# Substitutions in a minibinder against a Frankiaceae protein

The target was a putative transcriptional regulator from Frankiaceae.

Target sequence: MGASGSGAPAELLALVDLLGRRHALAVFWCLRGGSSSFRALVARVGASESQLSQRARELREAGLVEVDEAGEYRLTSHGRRLLGVLEPLAGWAGEWASLSPRQRTPKGSASQAADEPYS

Starting binder sequence: MSADEYRVMLLQLLIVLALMLRNPDNPAYYDLFRILRRELRADEAGEGPSPAFERYKRRFLRENPEIREIYERMRRERREARRRRRRR

In silico complex, binder last:
């Protein structure tokens, strides 16, 4: 378990790993509009109940999701701050991926629209 | 892996997560995420590619040409980041 990803990137990688688990991002995204029951999340995400239960637990342990007194899942205040980062990124990525113009077969990279590197 | 290459890979994983959000009905973006993450994990462990993984990756990219083009661009960017350690 080397430390090749030293410094702040390790914390970002942990977030990427959490959101990259099967269905995790979908659960998080489904809650952007408000709270949801467990059964509604299962139906909307299309995950098994055990998969959804595991993902929800992991998101709760990370401080991104909570369950209220009515038993409904919702984003925490910290989770909503993360949502404020993800929404613009999703919009940017859609434009970057060349999906925006005509829904045609992509020609490859979207380097023309990519951000400049800072090095 | 160099620090520059690692940062590029991390940004690439974020971009693919964003592409998954943009394309929720296309599971190929999730598979692309898994491929990139597995490549990072193998590099972290100092391991070479497994033949079974390379066979899966080659077939997946052949069957998904728009993903292949994204992957190949990302691979070039990682190679370029690795070479930036060279001095003049």
């Amino acid at each position: 378990m080397g430390a090749s990803g030293s410094g702040a990137p390790a914390e970002l990688l942990a977030l990427v790993d959490l959101l990259g688990r099967r269905h995790a991002l979908a659960v998080f995204w489904c809650l952007r509009g408000g709270s949801s029951s467990f059964r509604a999340l299962v139906a909307r995400v299309g995950a098994s109940e055990s998969q959804l239960s595991q993902r929800a637990r992991e998101l709760r342990e990370a401080g991104l999701v909570e369950v209220d007194e009515a038993g409904e899942y919702r984003l925490t205040s910290h989770g909503r701050r993360l949502l404020g980062v993800l929404e613009p990124l999703a919009g940017w990525a859609g434009e970057w991926a060349s999906l925006s113009p005509r829904q045609r077969t992509p020609k490859g990279s979207a380097s023309q629209a990519a951000d400049e590197p800072y090095s | 892996m160099s620090a520059d290459e690692y940062r590029v890979m991390l940004l690439q994983l974020l971009i693919v997560l964003a592409l998954m959000l943009r394309n929720p009905d296309n599971p190929a973006y999730y598979d692309l995420f898994r491929i990139l993450r597995r490549e990072l994990r193998a590099d972290e462990a100092g391991e070479g590619p497994s033949p079974a993984f390379e066979r899966y990756k080659r077939r997946f990219l052949r069957e998904n040409p728009e993903i292949r083009e994204i992957y190949e661009r990302m691979r070039r960017e990682r190679r370029e980041a690795r070479r930036r350690r060279r001095r003049r």

Every structure and effect described here came from computational prediction, not measurement.

## 1. E44Y+R73N

When E44Y+R73N was modeled, the complex was greatly destabilized, so the starting binder remained the reference, the best design so far. Binder E44 in helix 2 had grazed target S4 and L13, while R73 in helix 4 had rested against target W96. The mutant could not be placed reliably, and neither substitution could be blamed alone.

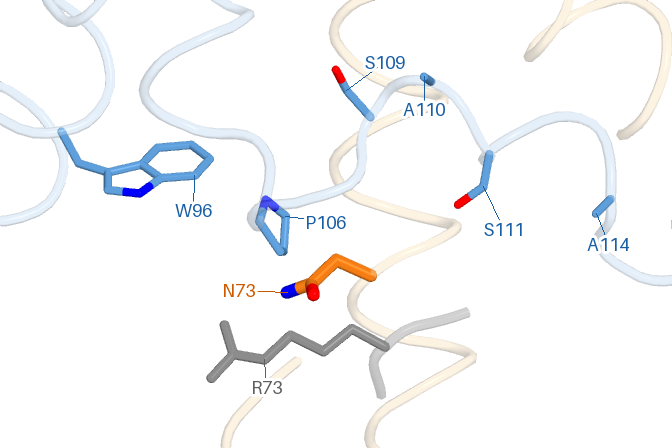
R73N is shown with target residues including W96 and P106, with the old side chain gray, the new one orange and the target's residues blue. Only one of the repeated predictions is pictured each time, with dashes for its possible hydrogen bonds; the description keeps to bonds found in a majority of the models.

## 2. L17K

Introduced into this binder, L17K was a major setback for predicted binding. Binder L17 in helix 1 had nestled against target V16, L19 and L25. No dependable binding arrangement emerged with lysine, probably because its charge suited this hydrophobic patch poorly.

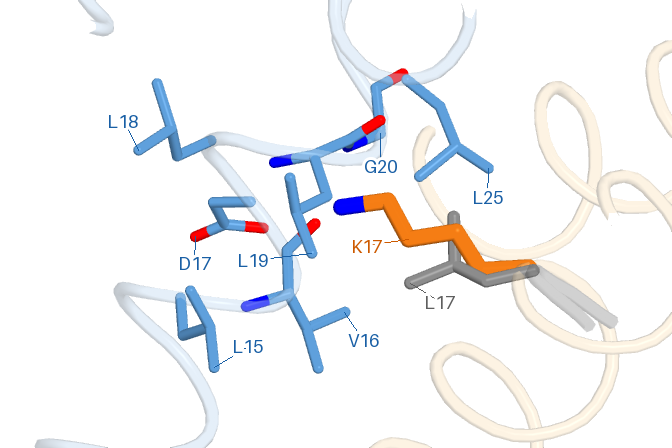
L17K is overlaid on the earlier pose, near target V16, L19 and L25.

## 3. L10M

The L10M mutant was expected to lose affinity. Binder L10 in helix 1 had contacted target P9, L12 and L13, whereas the mutant's placement was uncertain. Methionine is also hydrophobic, so leucine's branched shape may have mattered.

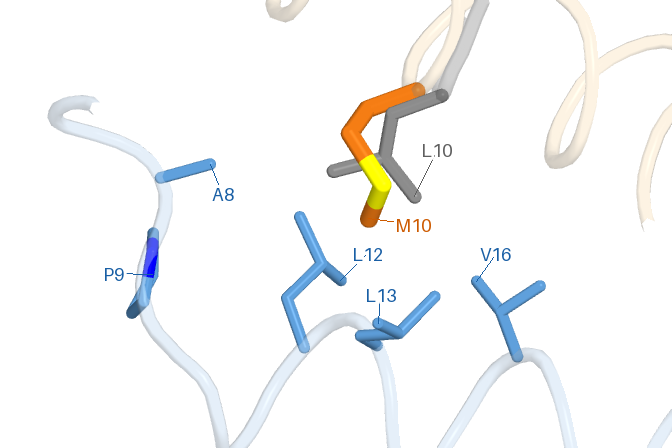
L10M appears with target P9, L12 and L13.

## 4. R37W

Against the reference, R37W was predicted to make a poorer binder. Binder R37 in helix 2 had lain against target L13 and formed a salt bridge with target D17. Tryptophan cannot supply that charge pairing, which may explain why the mutant had no well-defined pose.

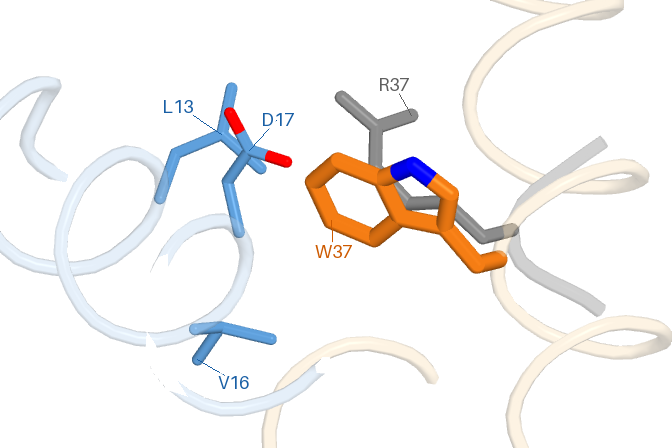
R37W appears with target L13, V16 and D17.

## 5. A18G

A18G amounted to a predicted upgrade to binding and was carried into the reference. Binder A18 in helix 1 had pressed against target L89 and A90; glycine only brushed these and A93. Binder L11 gained contact with target W92, and I15 with target A93, while binder L10 lost target P9 and L17 lost target L25. Glycine usually costs helix stability, but removing the methyl group perhaps let this helix settle more favorably.

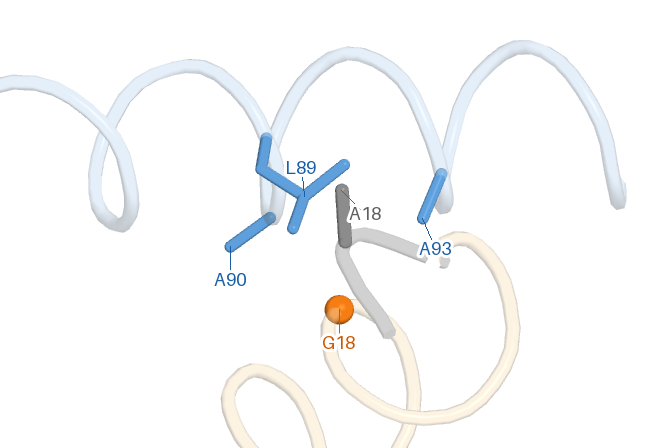
A18G appears with target L89, A90 and A93.

## 6. M74E

Modeling M74E strongly destabilized the complex. Binder M74 in helix 4 had leaned on target W96, and the mutant lacked a trustworthy pose. A charged carboxylate was probably a poor replacement for methionine beside the aromatic ring.

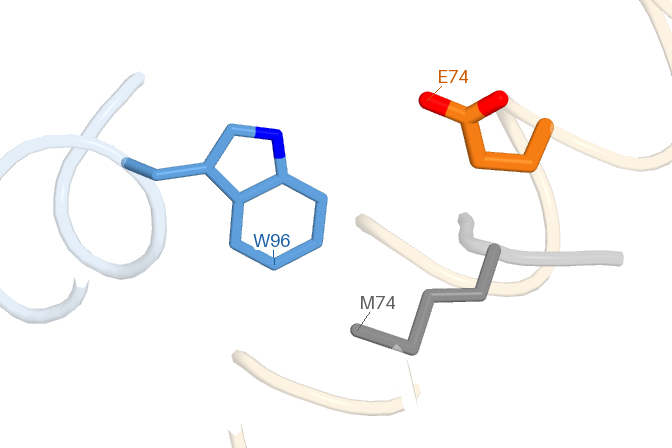
M74E is overlaid on the earlier pose, beside target W96.

## 7. F33N

F33N was a severe setback for computed binding. Binder F33 in helix 2 had covered target V16 and G20, but the mutant's position was unresolved. Glycine leaves backbone exposed for a broad ring to cover, a role that small, polar asparagine probably could not fill.

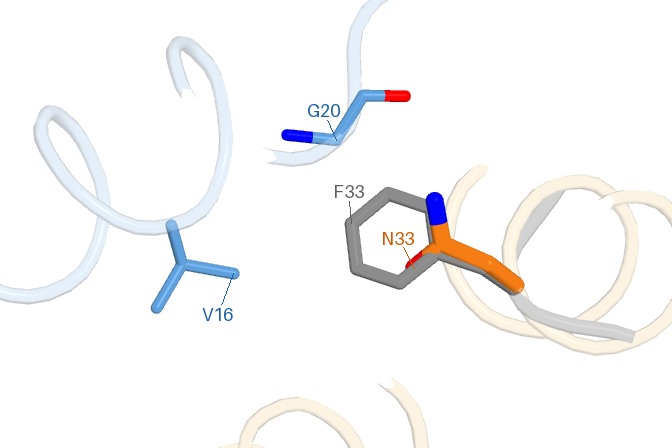
F33N is overlaid on the earlier pose, near target V16 and G20.

## 8. I15V

The I15V mutant was predicted to keep roughly the reference's affinity and was not adopted. In binder helix 1, valine met target W92, A93 and W96 as isoleucine had, suggesting that the extra carbon was dispensable.

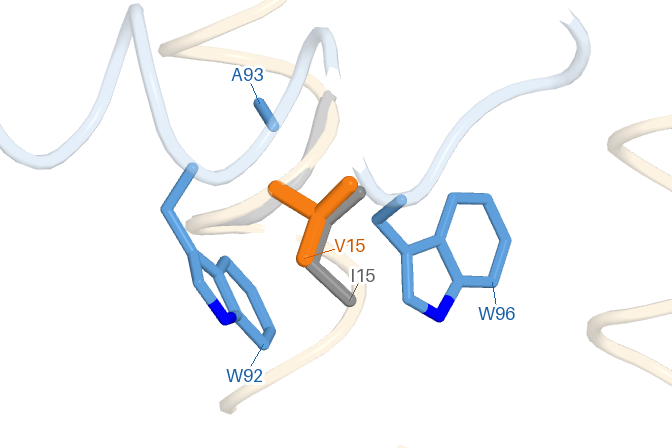
I15V appears with target W92, A93 and W96.

## 9. I15P

Against the reference, I15P was predicted to leave binding about unchanged, and isoleucine stayed. Proline retained target W92 and W96 but lost A93, and binder L11 lost target W92. Meanwhile, binder Y6 gained target A10 and L13, and binder M9 also reached target L13. These gains may have offset the losses and proline's tendency to distort helices.

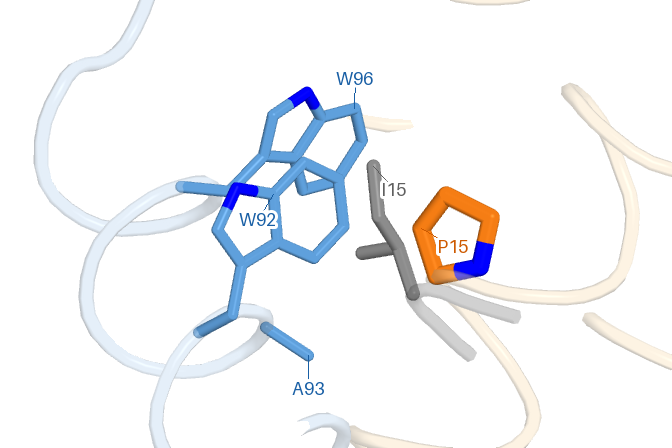
I15P appears with target W92, A93 and W96.

## 10. L13R+L17A

When L13R+L17A was modeled, the complex became far less stable. In helix 1, binder L13 and L17 had both contacted target V16, with L17 also reaching target L19. The mutant found no convincing pose; the added charge, the lost hydrophobic bulk or both could have been responsible.

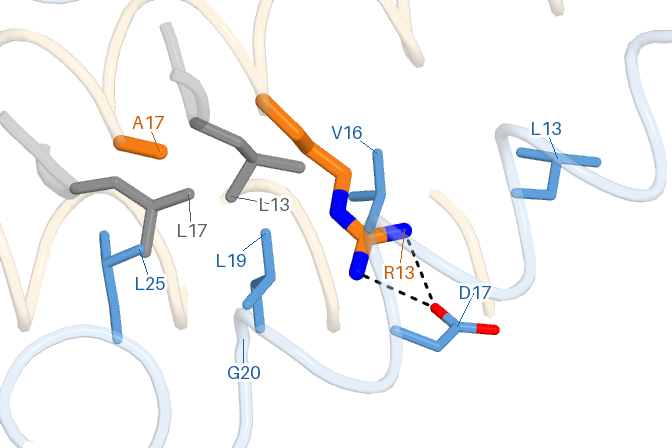
L13R+L17A appears with target V16, D17 and L19.

## 11. L17F

Introduced into the reference, L17F was a large setback for predicted binding. Binder L17 had fitted against target V16 and L19, whereas the mutant could not be positioned with confidence. Together with L17K, this suggested that the site needed leucine's size and shape as well as its hydrophobicity.

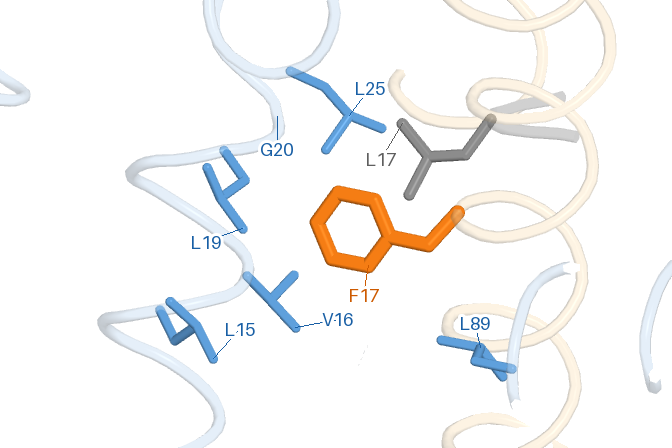
L17F appears with target V16, L19, L25 and L89.

## 12. L14I

The L14I mutant was predicted to gain affinity and became the reference. In the preceding reference, binder L14 in helix 1 had rested on target V16; isoleucine kept that contact and added target L12 and L89, although binder I15 lost target A93. Branching nearer the backbone apparently fitted this hydrophobic surface better.

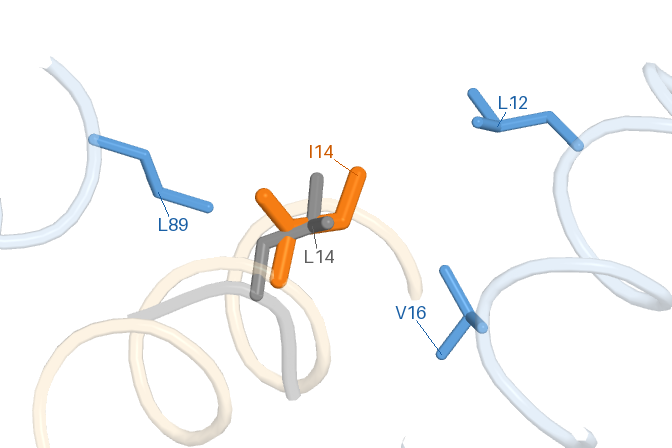
L14I appears with target L12, V16 and L89.

## 13. R73E

Against the new reference, R73E was predicted to make a much poorer binder. Binder R73 had lain along target W96 and hydrogen-bonded to its backbone. Glutamate lost both interactions and only skimmed target P101, R104 and T105. Arginine's reach and hydrogen-bond donors probably mattered, consistent with the result for E44Y+R73N.

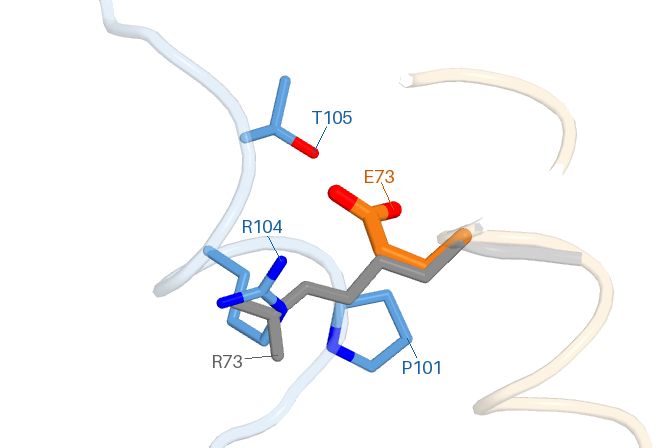
R73E appears with target P101, R104 and T105, with the old binder overlaid on the new pose.

## 14. L19N

L19N amounted to a steep downgrade to predicted binding. Binder L19 in helix 1 had contacted target A93, and no reliable complex emerged for the mutant. A polar amide was presumably a poor partner for alanine's methyl group.

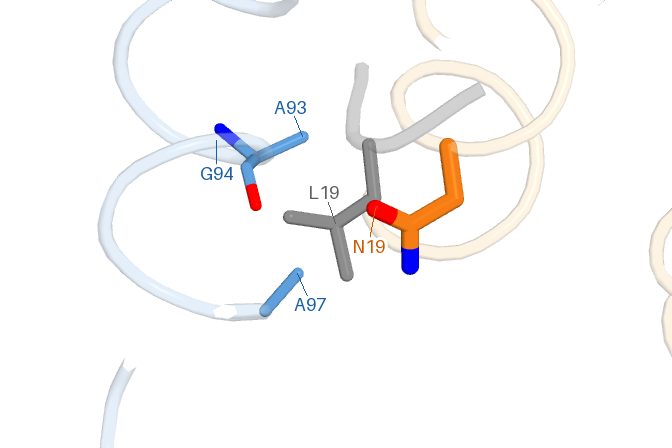
L19N appears with target A93, G94 and A97.

## 15. F33L

When F33L was modeled, the complex was greatly destabilized. Leucine kept target V16 but lost G20, and binder I14 lost target V16. A new salt bridge between binder R41 and target D17 was evidently insufficient compensation. With F33N, this suggested a need for the broad ring beyond mere hydrophobicity.

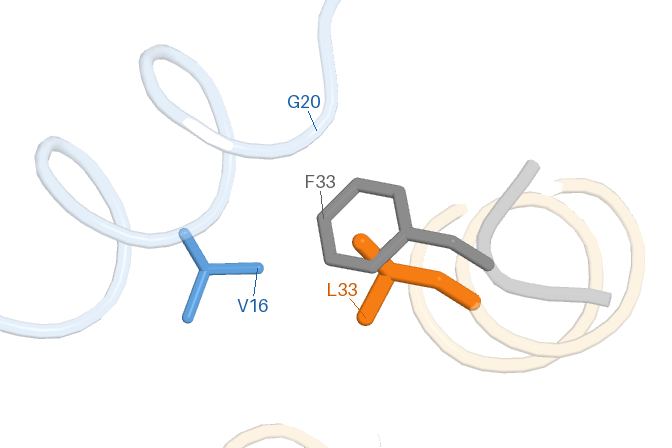
F33L appears with target V16 and G20.

## 16. Y30D

Y30D was a setback for computed binding. Binder Y30 in helix 2 had rested against target R22, which aspartate scarcely reached. Despite its complementary charge, the short side chain apparently could not replace the ring's packing.

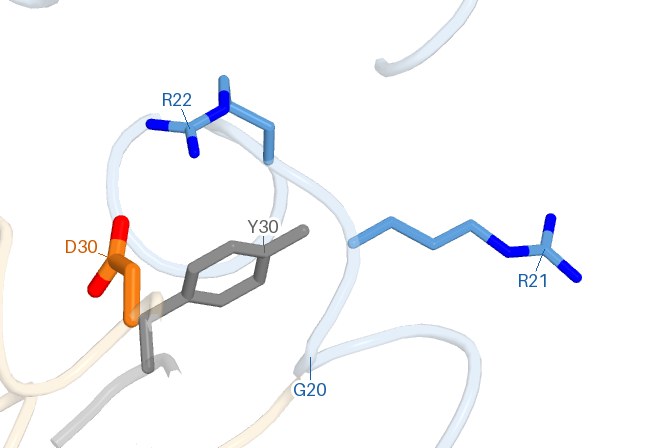
Y30D appears with target G20, R21 and R22.

## 17. M20L+Y30Q

The M20L+Y30Q mutant was expected to lose much of its affinity. Binder M20 in helix 1 had contacted target L25, and binder Y30 had met target R22. The mutant's pose was uncertain. Losing the ring may again have hurt, but the substitutions' effects could not be separated.

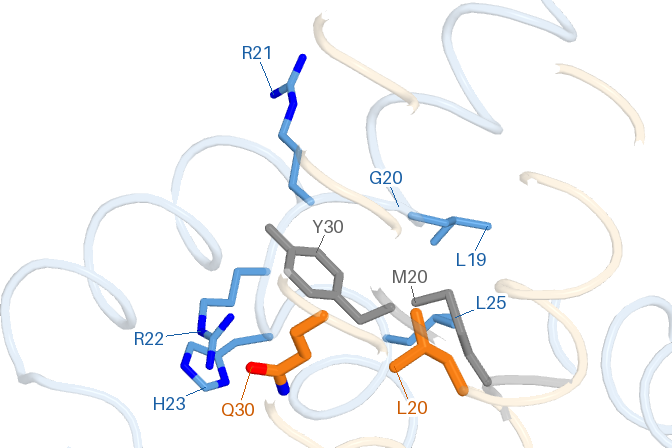
M20L+Y30Q is overlaid on the earlier pose, near target R22 and L25.

## 18. Y6F+N23Y

Against the reference, Y6F+N23Y was predicted to make a better binder, and both substitutions were kept. In helix 1, the reference's Y6 had only grazed target P9 and L13, whereas phenylalanine packed against both. Binder N23, in a loop, had lacked steady target contact; tyrosine lightly touched target G94, Q103 and R104. The pose shifted, and binder R22 lost target G94. Closer hydrophobic packing may have helped, but neither substitution was tested alone.

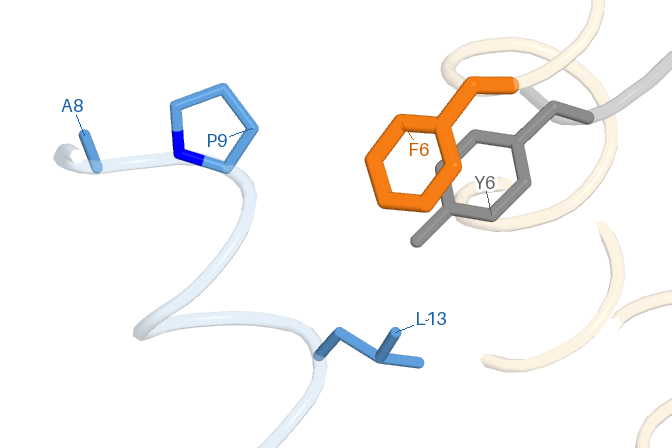
Y6F appears with target A8, P9 and L13.

## The final design and what the predictions favored

The best design carried Y6F+L14I+A18G+N23Y. Its interface was modeled with confidence, and its predicted binding was far better than the starting binder's.

Final binder sequence: MSADEFRVMLLQLIIVLGLMLRYPDNPAYYDLFRILRRELRADEAGEGPSPAFERYKRRFLRENPEIREIYERMRRERREARRRRRRR

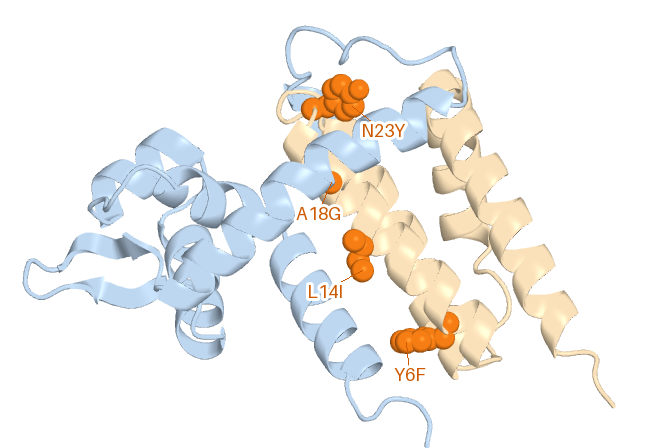
The whole final complex is shown with the target pale blue, the binder pale orange and the side chains that differ from the start as orange spheres.

The predictions favored a closely fitted hydrophobic face on binder helix 1. Leucine at positions 10 and 17 and isoleucine at 14 suited the target surface formed by L12, L13, V16, L19 and L89. Facing target L89 to W96, the binder did better with glycine at 18 and leucine at 19, while position 15 tolerated isoleucine, valine or proline. Binder F6 and Y23 were supported only as a pair.

Around that face, the predictions favored aromatic rings at binder 33, over target V16 and G20, and at binder 30, against target R22. They also favored binder R37 paired with target D17, and binder R73 and M74 against target W96. The substitutions to avoid were those that put charged or polar groups into hydrophobic contacts, removed these rings or arginines, or replaced a well-fitted leucine with a bulkier or more flexible side chain.